An antibody approaching this site has to solve two chemical problems at once. Greasy methionine, isoleucine and phenylalanine side chains lie among acidic residues, so covering the nonpolar surface risks cutting charges off from water. The target is a carrier domain-containing protein from a Bacteroidota bacterium, possibly just one domain of it.

Target sequence: MDKREIREFVVGLLKEKLLLFDISGDELNDKFDLVKSGLLDSMAFIDLIAETEEKYEIEIDFEKLADSPGFSTMGGLISFIINA

Starting antibody variable domains: VH: EVQLVESGGGLVQPGGSLRLSCSASGFTLSKAAMHWVRQVPGKGLVWISFTFNTPSKKAYADSVRGRFIISRDNAKNTLYLEMNNLRGEDTAVYYCAREESYSIDWGQGTLVTVSS VL: DIQLTQSPDSLAVSLGERATINCKSSQSLAFTLRDKDPLNWYQQRPGQPPRLLIHWASTRASGVPDRFSGSGFGTDFTLTITSLQAEDVAIYYCQQDDIVRMTFGQGTKLEIK

Predicted structure:
Amino acid sequence: MDKREIREFVVGLLKEKLLLFDISGDELNDKFDLVKSGLLDSMAFIDLIAETEEKYEIEIDFEKLADSPGFSTMGGLISFIINA
Amino acid sequence: EVQLVESGGGLVQPGGSLRLSCSASGFTLSKAAMHWVRQVPGKGLVWISFTFNTPSKKAYADSVRGRFIISRDNAKNTLYLEMNNLRGEDTAVYYCAREESYSIDWGQGTLVTVSS
Amino acid sequence: DIQLTQSPDSLAVSLGERATINCKSSQSLAFTLRDKDPLNWYQQRPGQPPRLLIHWASTRASGVPDRFSGSGFGTDFTLTITSLQAEDVAIYYCQQDDIVRMTFGQGTKLEIK
């Protein structure tokens, strides 16, 4: 899977929230934490995971994800999508 | 108004099994983040399990993983905790909890006693 | 994993006086995009389930008297109870939500002196 394509898909899913906080998609680098920034709450993040699972026809191990450092960062999320 | 009513607690021998139920009203269970939290009498609150969104989106504390199974029946608006291979350290009041926007609604709790 | 440590473990306070309970998080709970931190305070009276007192560090829940207040940010949070009343005898817990797990402080037992 192409990291650039996955990033564009995730940024696309976040479009309305990014507008609400006046954030450009370019600011969502690998270190940007989608939850600890306050952009997404826990349920919105889990819904985002479910949408990526559907798009790429994968199943992310939710307990393994929750145990990984930086799992809610853009880079962490993309890594889990690629390695699923 | 949101209400959570736990049932199914009781006295069980070590190695035994119980299934707890949490009847929910005032909201749609299938759209809520649901937790089980327990409290050993005289001790603090300890998170046990979580479910939200799809059946595969569930998690467990290390102390119960492999022995406890969280599930729900959306038609009955009911959350379950199946507890297997029970141990003395599982003796506690078990609370059903709904998480909404970083706040928690609690049930009244049901007592599970594991004793020979 | 985020750990919450409360202090003191117990305290005794005279009726009408002030009680102060602290909660320290092992990691900052501050959101870069929001003004309030997602830390909650619960009251648990003997034989009762927990009751939400404060959410978002400083916002009183519906029906909670003005004598309860929360403050703090980042790693350090405080619950203050002024004009202490007999019904305030309880154990108080701070709590934060990880994406999958809840984390609770160990609790602070409040008694009347």
């Amino acid at each position: 899977m192409d990291k650039r394509e996955i990033r564009e898909f995730v940024v696309g899913l976040l479009k309305e929230k990014l507008l609400l906080f006046d954030i450009s998609g370019d600011e969502l680098n690998d270190k940007f934490d989608l939850v600890k920034s306050g952009l997404l709450d826990s349920m919105a993040f889990i819904d985002l995971i479910a949408e990526t699972e559907e798009k790429y026809e994968i199943e992310i191990d939710f307990e393994k994800l929750a145990d990984s450092p930086g799992f809610s960062t853009m880079g962490g999320l993309i890594s889990f999508i690629i390695n699923a | 108004e949101v209400q959570l009513v736990e049932s199914g607690g009781g006295l069980v021998q070590p190695g035994g099994s119980l299934r707890l139920s949490c009847s929910a009203s005032g909201f749609t269970l299938s759209k809520a983040a649901m937790h089980w939290v327990r409290q050993v009498p005289g001790k603090g609150l300890v998170w046990i399990s979580f479910t939200f969104n799809t059946p595969s989106k569930k998690a467990y504390a290390d102390s119960v993983r492999g022995r406890f199974i969280i599930s729900r029946d959306n038609a009955k608006n009911t959350l379950y905790l199946e507890m297997n291979n029970l141990r003395g350290e599982d003796t506690a009041v078990y609370y059903c909890a709904r998480e909404e926007s970083y706040s928690i609604d609690w049930g009244q709790g049901t007592l599970v006693t594991v004793s020979s | 994993d985020i750990q919450l440590t409360q202090s003191p473990d117990s305290l005794a306070v005279s009726l009408g006086e002030r009680a102060t309970i602290n909660c320290k998080s092992s990691q900052s709970l501050a959101f870069t995009l929001r003004d309030k931190d997602p830390l909650n305070w619960y009251q648990q009276r003997p034989g009762q389930p927990p009751r939400l007192l404060i959410h978002w560090a400083s916002t009183r829940a519906s029906g909670v008297p003005d004598r309860f207040s929360g403050s703090g940010f980042g790693t350090d949070f405080t619950l203050t109870i002024t004009s202490l009343q007999a019904e305030d005898v309880a154990i108080y817990y701070c709590q934060q939500d990880d994406i999958v797990r809840m984390t609770f402080g160990q609790g602070t037992k409040l008694e009347i002196k």

All the structures and outcomes here are model predictions, and none has been checked by experiment. Residues are numbered sequentially along each chain, not by an antibody numbering scheme. Each trial is compared with the reference, the best design so far, which is initially the starting antibody.

## Trial 1: Resizing heavy-chain side chains

What do heavy-chain F52V, S56W and Y102R do together? F52 lies against target M43, I46 and D47, S56 grazes target E59 and F62, and Y102 rests on target D41.

Result: Predicted affinity falls, and the changes are dropped. V52 no longer reaches D47, W56 finds no lasting partner, and R102 only skims D41 and its surroundings. Heavy-chain N53 also loses its hydrogen bond to D47. Thinner contact around these aspartates may contribute, but no change can be singled out.

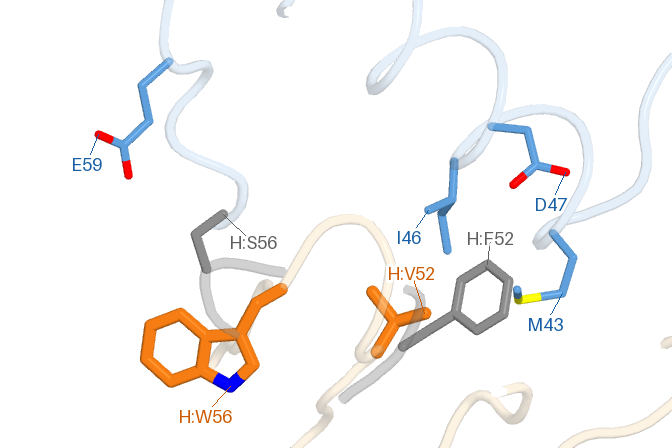
Heavy-chain F52V and S56W near target M43, I46, D47 and E59, with old side chains gray, new ones orange and target residues blue. These views use one predicted model apiece and draw its polar contacts as dashes; the text goes by what most predictions agree on, which may be fewer bonds.

## Trial 2: Neutral replacements

How does the design respond to heavy-chain K57M with light-chain R101N? K57 touches target I46 and F62 and forms a salt bridge with target E53, while R101 pairs with target D67.

Result: Predicted binding is weaker, so the reference stays. M57 keeps the nonpolar contacts and adds target I49, but N101 has no steady partner. Both salt bridges are gone, a likely cost on such an acidic surface.

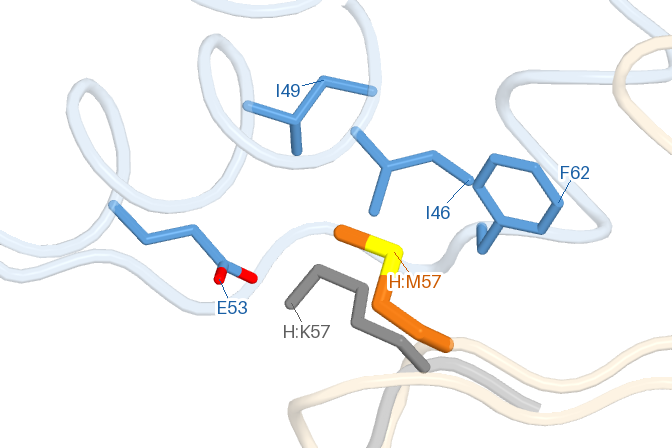
Heavy-chain K57M with target I46, I49, E53 and F62.

## Trial 3: Swapping similar residues

What follows from heavy-chain F50Y and F52I plus light-chain R101K? F50 touches target I46 and F62, F52 covers target M43, I46 and D47, and R101 bridges to target D67.

Result: Predicted binding is about unchanged, and the set is not kept. Y50 lets go of I46 and I52 of D47, while K101 preserves the salt bridge and adds target A66. The N53 hydrogen bond disappears as in trial 1, so that loss alone probably does not explain the earlier decline.

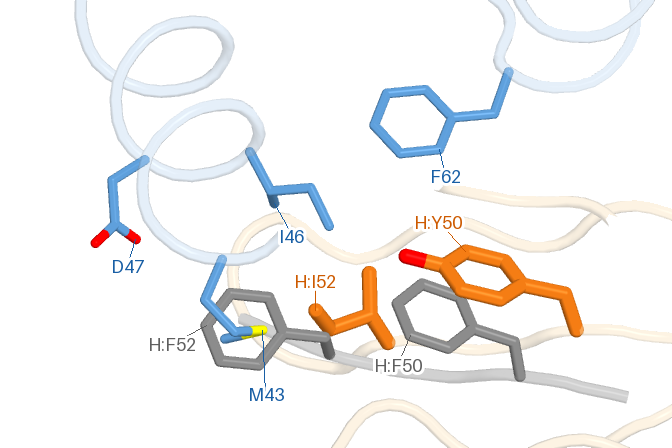
Heavy-chain F52I and F50Y with target M43, I46, D47 and F62.

## Trial 4: A hydroxyl at the rim

Does light-chain A30S matter? A30, in the first light-chain binding loop, only brushes target K36.

Result: The change is predicted to be tolerated, with no clear gain, and is set aside. Serine makes the same glancing contact, and its hydroxyl finds no partner on the target.

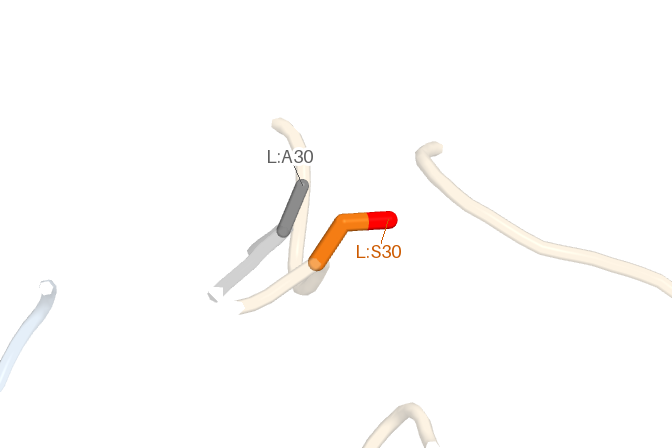
Light-chain A30S, with no target residue close enough to be drawn.

## Trial 5: Isoleucine and aspartate

What happens with heavy-chain S56I and light-chain F31D? S56 sits at the fringe near target E59 and F62, and F31 lies along the target loop at K36, S37 and G38.

Result: Predicted affinity falls sharply, and both are rejected. The antibody can no longer be placed reliably, so there are no new contacts to read. Replacing a loop-covering ring with a small acid is a plausible cause, though S56I may share the blame.

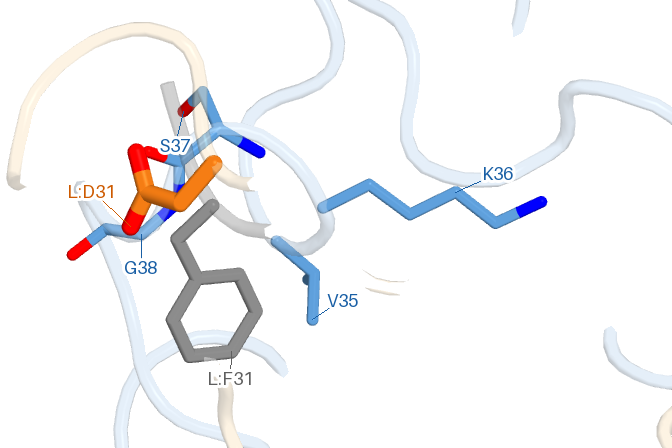
Light-chain F31D beside target V35, K36, S37 and G38.

## Trial 6: Around target D47

How do heavy-chain F52Y and N53K fare? In the second heavy-chain binding loop, F52 contacts target M43, I46 and D47, and N53 hydrogen-bonds to D47.

Result: Predicted binding is improved, and this becomes the reference. Y52 keeps the ring's contacts and adds a hydrogen bond to D47, while K53 forms a salt bridge with it. Heavy-chain F50 also gains M43. The pair probably works by satisfying the carboxylate while keeping its greasy neighbours covered.

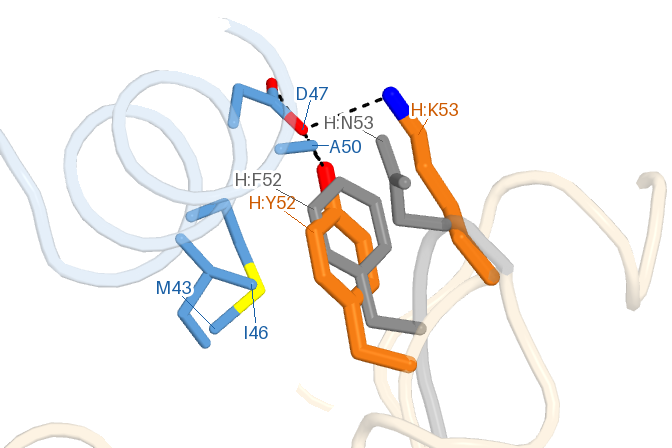
Heavy-chain F52Y and N53K with target M43, I46, D47 and A50.

## Trial 7: A ring at the rim

What about light-chain A30Y? The alanine still has only a faint contact with target K36.

Result: Predicted affinity rises, and Y30 is carried forward. Tyrosine, too, merely grazes K36. Nearby, light-chain L33 gains target G38, while light-chain T32 loses a hydrogen bond to the target S37 backbone. These shifts do not clearly explain the gain.

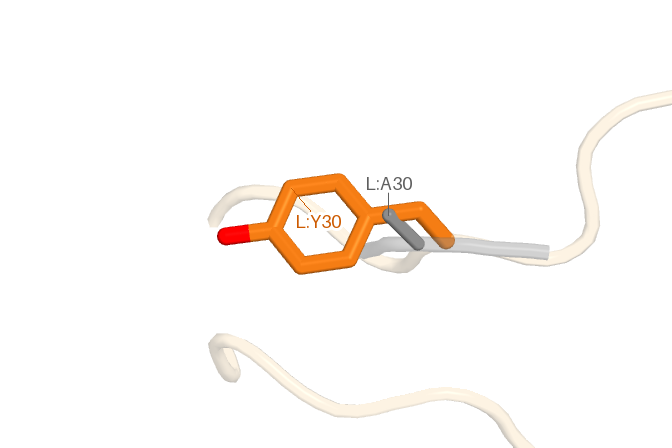
Light-chain A30Y, with no target residue near enough to appear.

## Trial 8: Arginine and proline

What comes of heavy-chain K53R and S56P? K53 pairs with target D47, and S56 brushes target E59.

Result: Predicted binding is essentially unchanged, so the reference stands. R53 keeps the salt bridge and spreads over target I46 and A50, while P56 makes no stable contact. Either positive side chain seems able to serve D47.

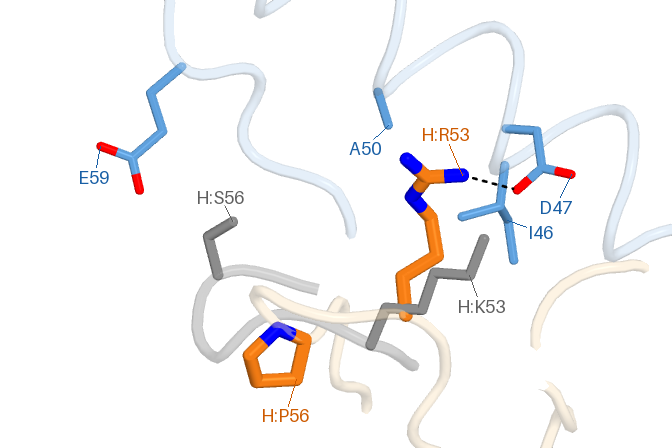
Heavy-chain K53R and S56P with target I46, D47, A50 and E59.

## Trial 9: Replacing tyrosines

What is the effect of heavy-chain Y52N and Y102F? Y52 covers target M43 and I46 and hydrogen-bonds to target D47. Y102 rests on target D41 and bonds to the target S42 backbone.

Result: The pair is predicted to be severely damaging and is discarded. N52 retains only a slight touch on I46. F102 stays on D41 but lacks the hydroxyl to bond with S42, which also loses light-chain D97 and I99. Uncovering the helix and stripping S42 of partners may both contribute.

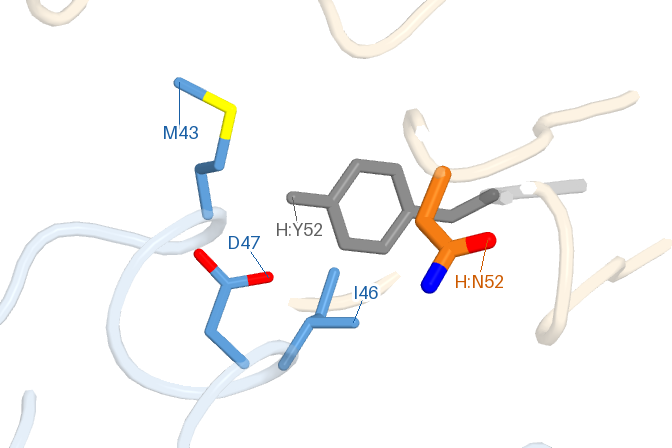
Heavy-chain Y52N with target M43, I46 and D47.

## Trial 10: Changes on both chains

How do heavy-chain A33D and light-chain F31L and R34K play out? A33 touches target M43, F31 lines target K36 through G38, and R34 leans on G38 and hydrogen-bonds to its backbone.

Result: The set is predicted to be tolerated but is not adopted. D33 only skims M43 and I46, and K34 keeps G38 without the hydrogen bond. L31 preserves the phenylalanine's contacts, suggesting that nonpolar bulk is enough there.

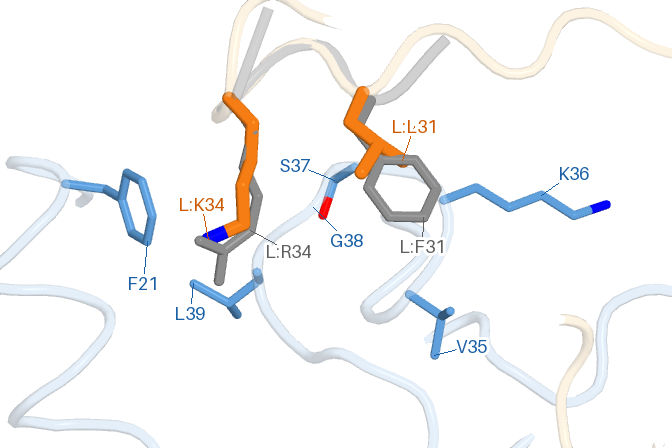
Light-chain F31L and R34K with target F21, V35, K36, S37, G38 and L39.

## Trial 11: Moving charges at the edges

Where do heavy-chain K58R and light-chain Y30E and R34T lead? K58 grazes target F62 and E63, Y30 grazes target K36, and R34 bonds to the target G38 backbone.

Result: Predicted binding is roughly unchanged, and none is kept. R58 and E30 remain peripheral, while T34 trades G38 for target F21. The G38 hydrogen bond again looks dispensable. In this combination Y30 is replaceable too, so its earlier benefit cannot simply be credited to the ring.

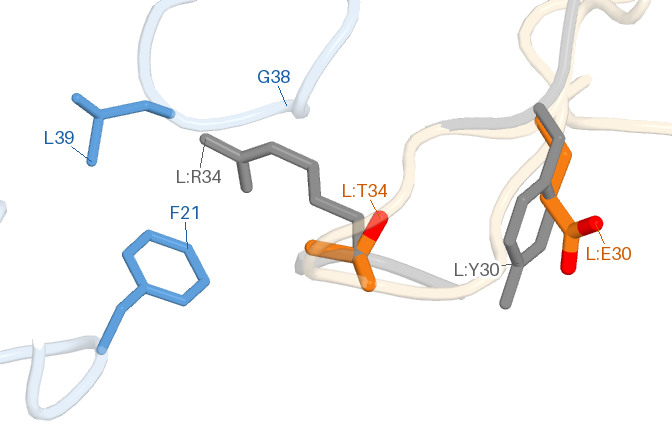
Light-chain R34T and Y30E with target F21, G38 and L39.

## Trial 12: Amides and a lysine

What do heavy-chain T54Q and S56N do alongside light-chain R101K? T54 has no consistent target contact, S56 brushes target E59, and R101 pairs with target D67.

Result: Predicted binding is stronger, and all three enter the reference. Q54 reaches target A50, N56 lightly meets target E53, E59 and F62, and K101 keeps the salt bridge. Heavy-chain K57 also gains target I49. Wider coverage of the helix may be the reason, though no change is tested alone.

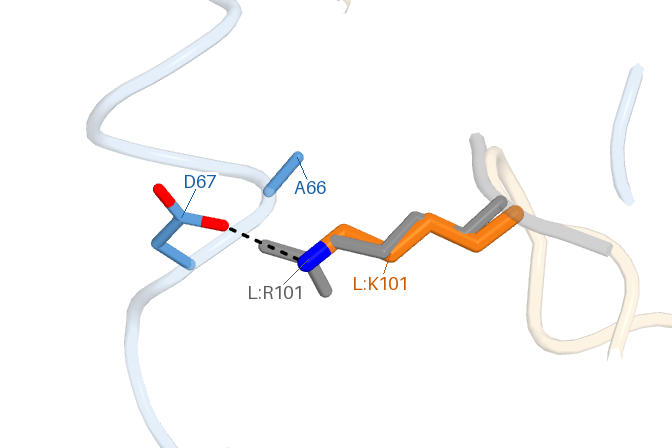
Light-chain R101K with target A66 and D67.

## Trial 13: Charged replacements

How does the interface take heavy-chain Y52R and N56D with light-chain R34E? Y52 spans target M43, I46 and D47, N56 lies near target E53, E59 and F62, and R34 holds target G38.

Result: Predicted binding is greatly reduced, and the changes are abandoned. No reliable bound arrangement emerges. Losing the ring at heavy-chain 52 and bringing new acids toward an acidic target are both plausible causes.

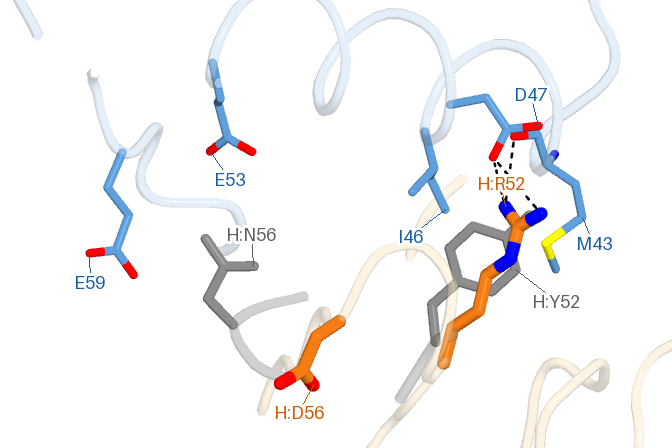
Heavy-chain Y52R and N56D with target M43, I46, D47, E53 and E59.

## Trial 14: Aromatic substitutions

What do heavy-chain S101Y and light-chain Y30F bring? S101, in the third heavy-chain binding loop, has no regular target partner, and Y30 brushes target K36.

Result: Predicted binding is about unchanged, leaving the reference in place. Y101 settles against target D41 and F30 stays marginal, while heavy-chain K57 loses target I49. An added contact need not mean a net gain.

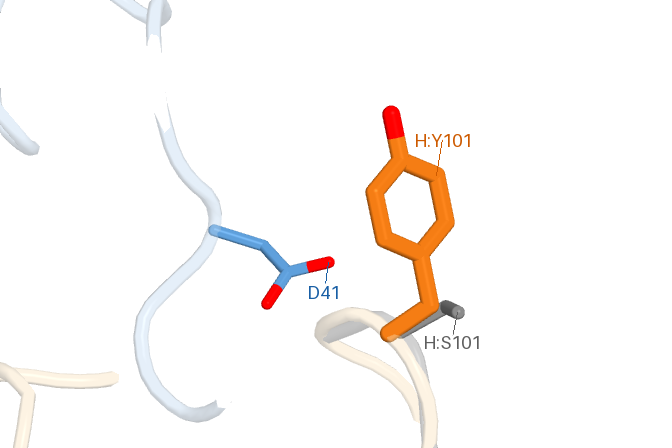
Heavy-chain S101Y with target D41.

## Trial 15: The third light-chain loop

What happens with light-chain I99L and V100F? I99 sits against target V35, S42 and F71, and V100 against target F62 and A66.

Result: Predicted affinity falls, and the pair is left out. L99 gives up V35 but gains target F45, A66 and a backbone hydrogen bond with S42. F100 touches the same residues as valine. Heavy-chain R65 loses its salt bridge to target D67, so the reshaped loop may be disturbing its surroundings.

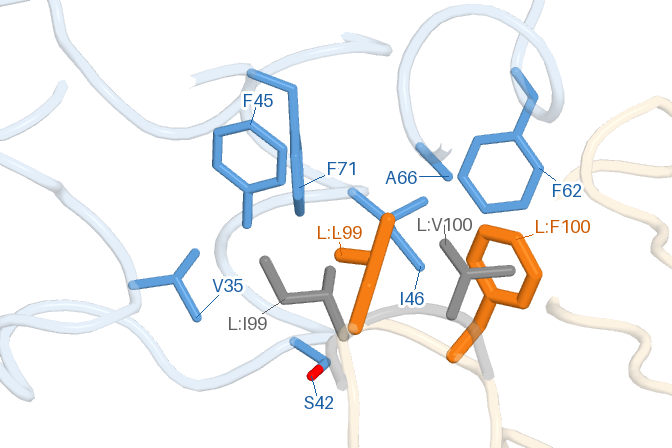
Light-chain I99L and V100F with target V35, S42, F45, I46, F62, A66 and F71.

## What the predictions favor

The best design comes from trial 12 and carries heavy-chain F52Y, N53K, T54Q and S56N with light-chain A30Y and R101K. Its predicted binding is far stronger than the starting antibody's, and its interface is modelled with confidence.

Final sequences: VH: EVQLVESGGGLVQPGGSLRLSCSASGFTLSKAAMHWVRQVPGKGLVWISFTYKQPNKKAYADSVRGRFIISRDNAKNTLYLEMNNLRGEDTAVYYCAREESYSIDWGQGTLVTVSS VL: DIQLTQSPDSLAVSLGERATINCKSSQSLYFTLRDKDPLNWYQQRPGQPPRLLIHWASTRASGVPDRFSGSGFGTDFTLTITSLQAEDVAIYYCQQDDIVKMTFGQGTKLEIK

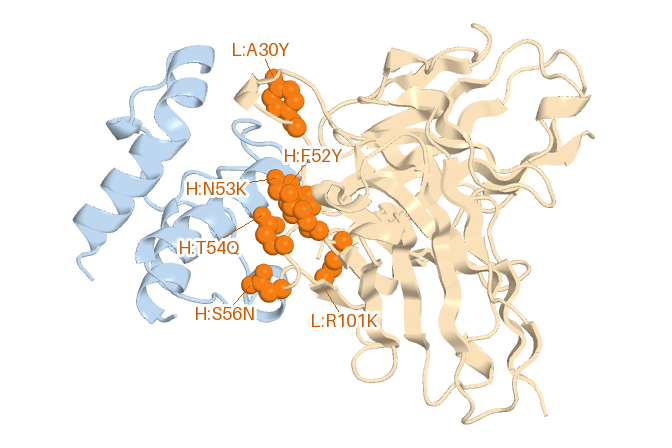
The final complex, with the target pale blue, the antibody pale orange and side chains that differ from the start as orange spheres.

The predictions favor nonpolar cover flanked by partners for the target's acids. Heavy-chain F50 and Y52 cover target M43 and I46, and position 52 does best in designs with tyrosine, which also bonds to target D47. Positive side chains suit heavy-chain 53 facing D47, heavy-chain 57 facing E53, and light-chain 101 facing D67, with heavy-chain R65 pairing with E63 and D67. Heavy-chain Q54 extends the cover to target A50.

Along the target's K36 to L39 loop, the models favor nonpolar bulk at light-chain 31, supported by the backbone hydrogen bonds of light-chain T32 and L33. Heavy-chain Y102 and light-chain D97 supply polar partners for target S42, and light-chain I99 and V100 are best left as they are.

The changes to avoid, all judged from combinations, are asparagine or arginine at heavy-chain 52, aspartate at light-chain 31, a bulkier light-chain 99 and 100 pair, and neutralizing heavy-chain 57 and light-chain 101 together.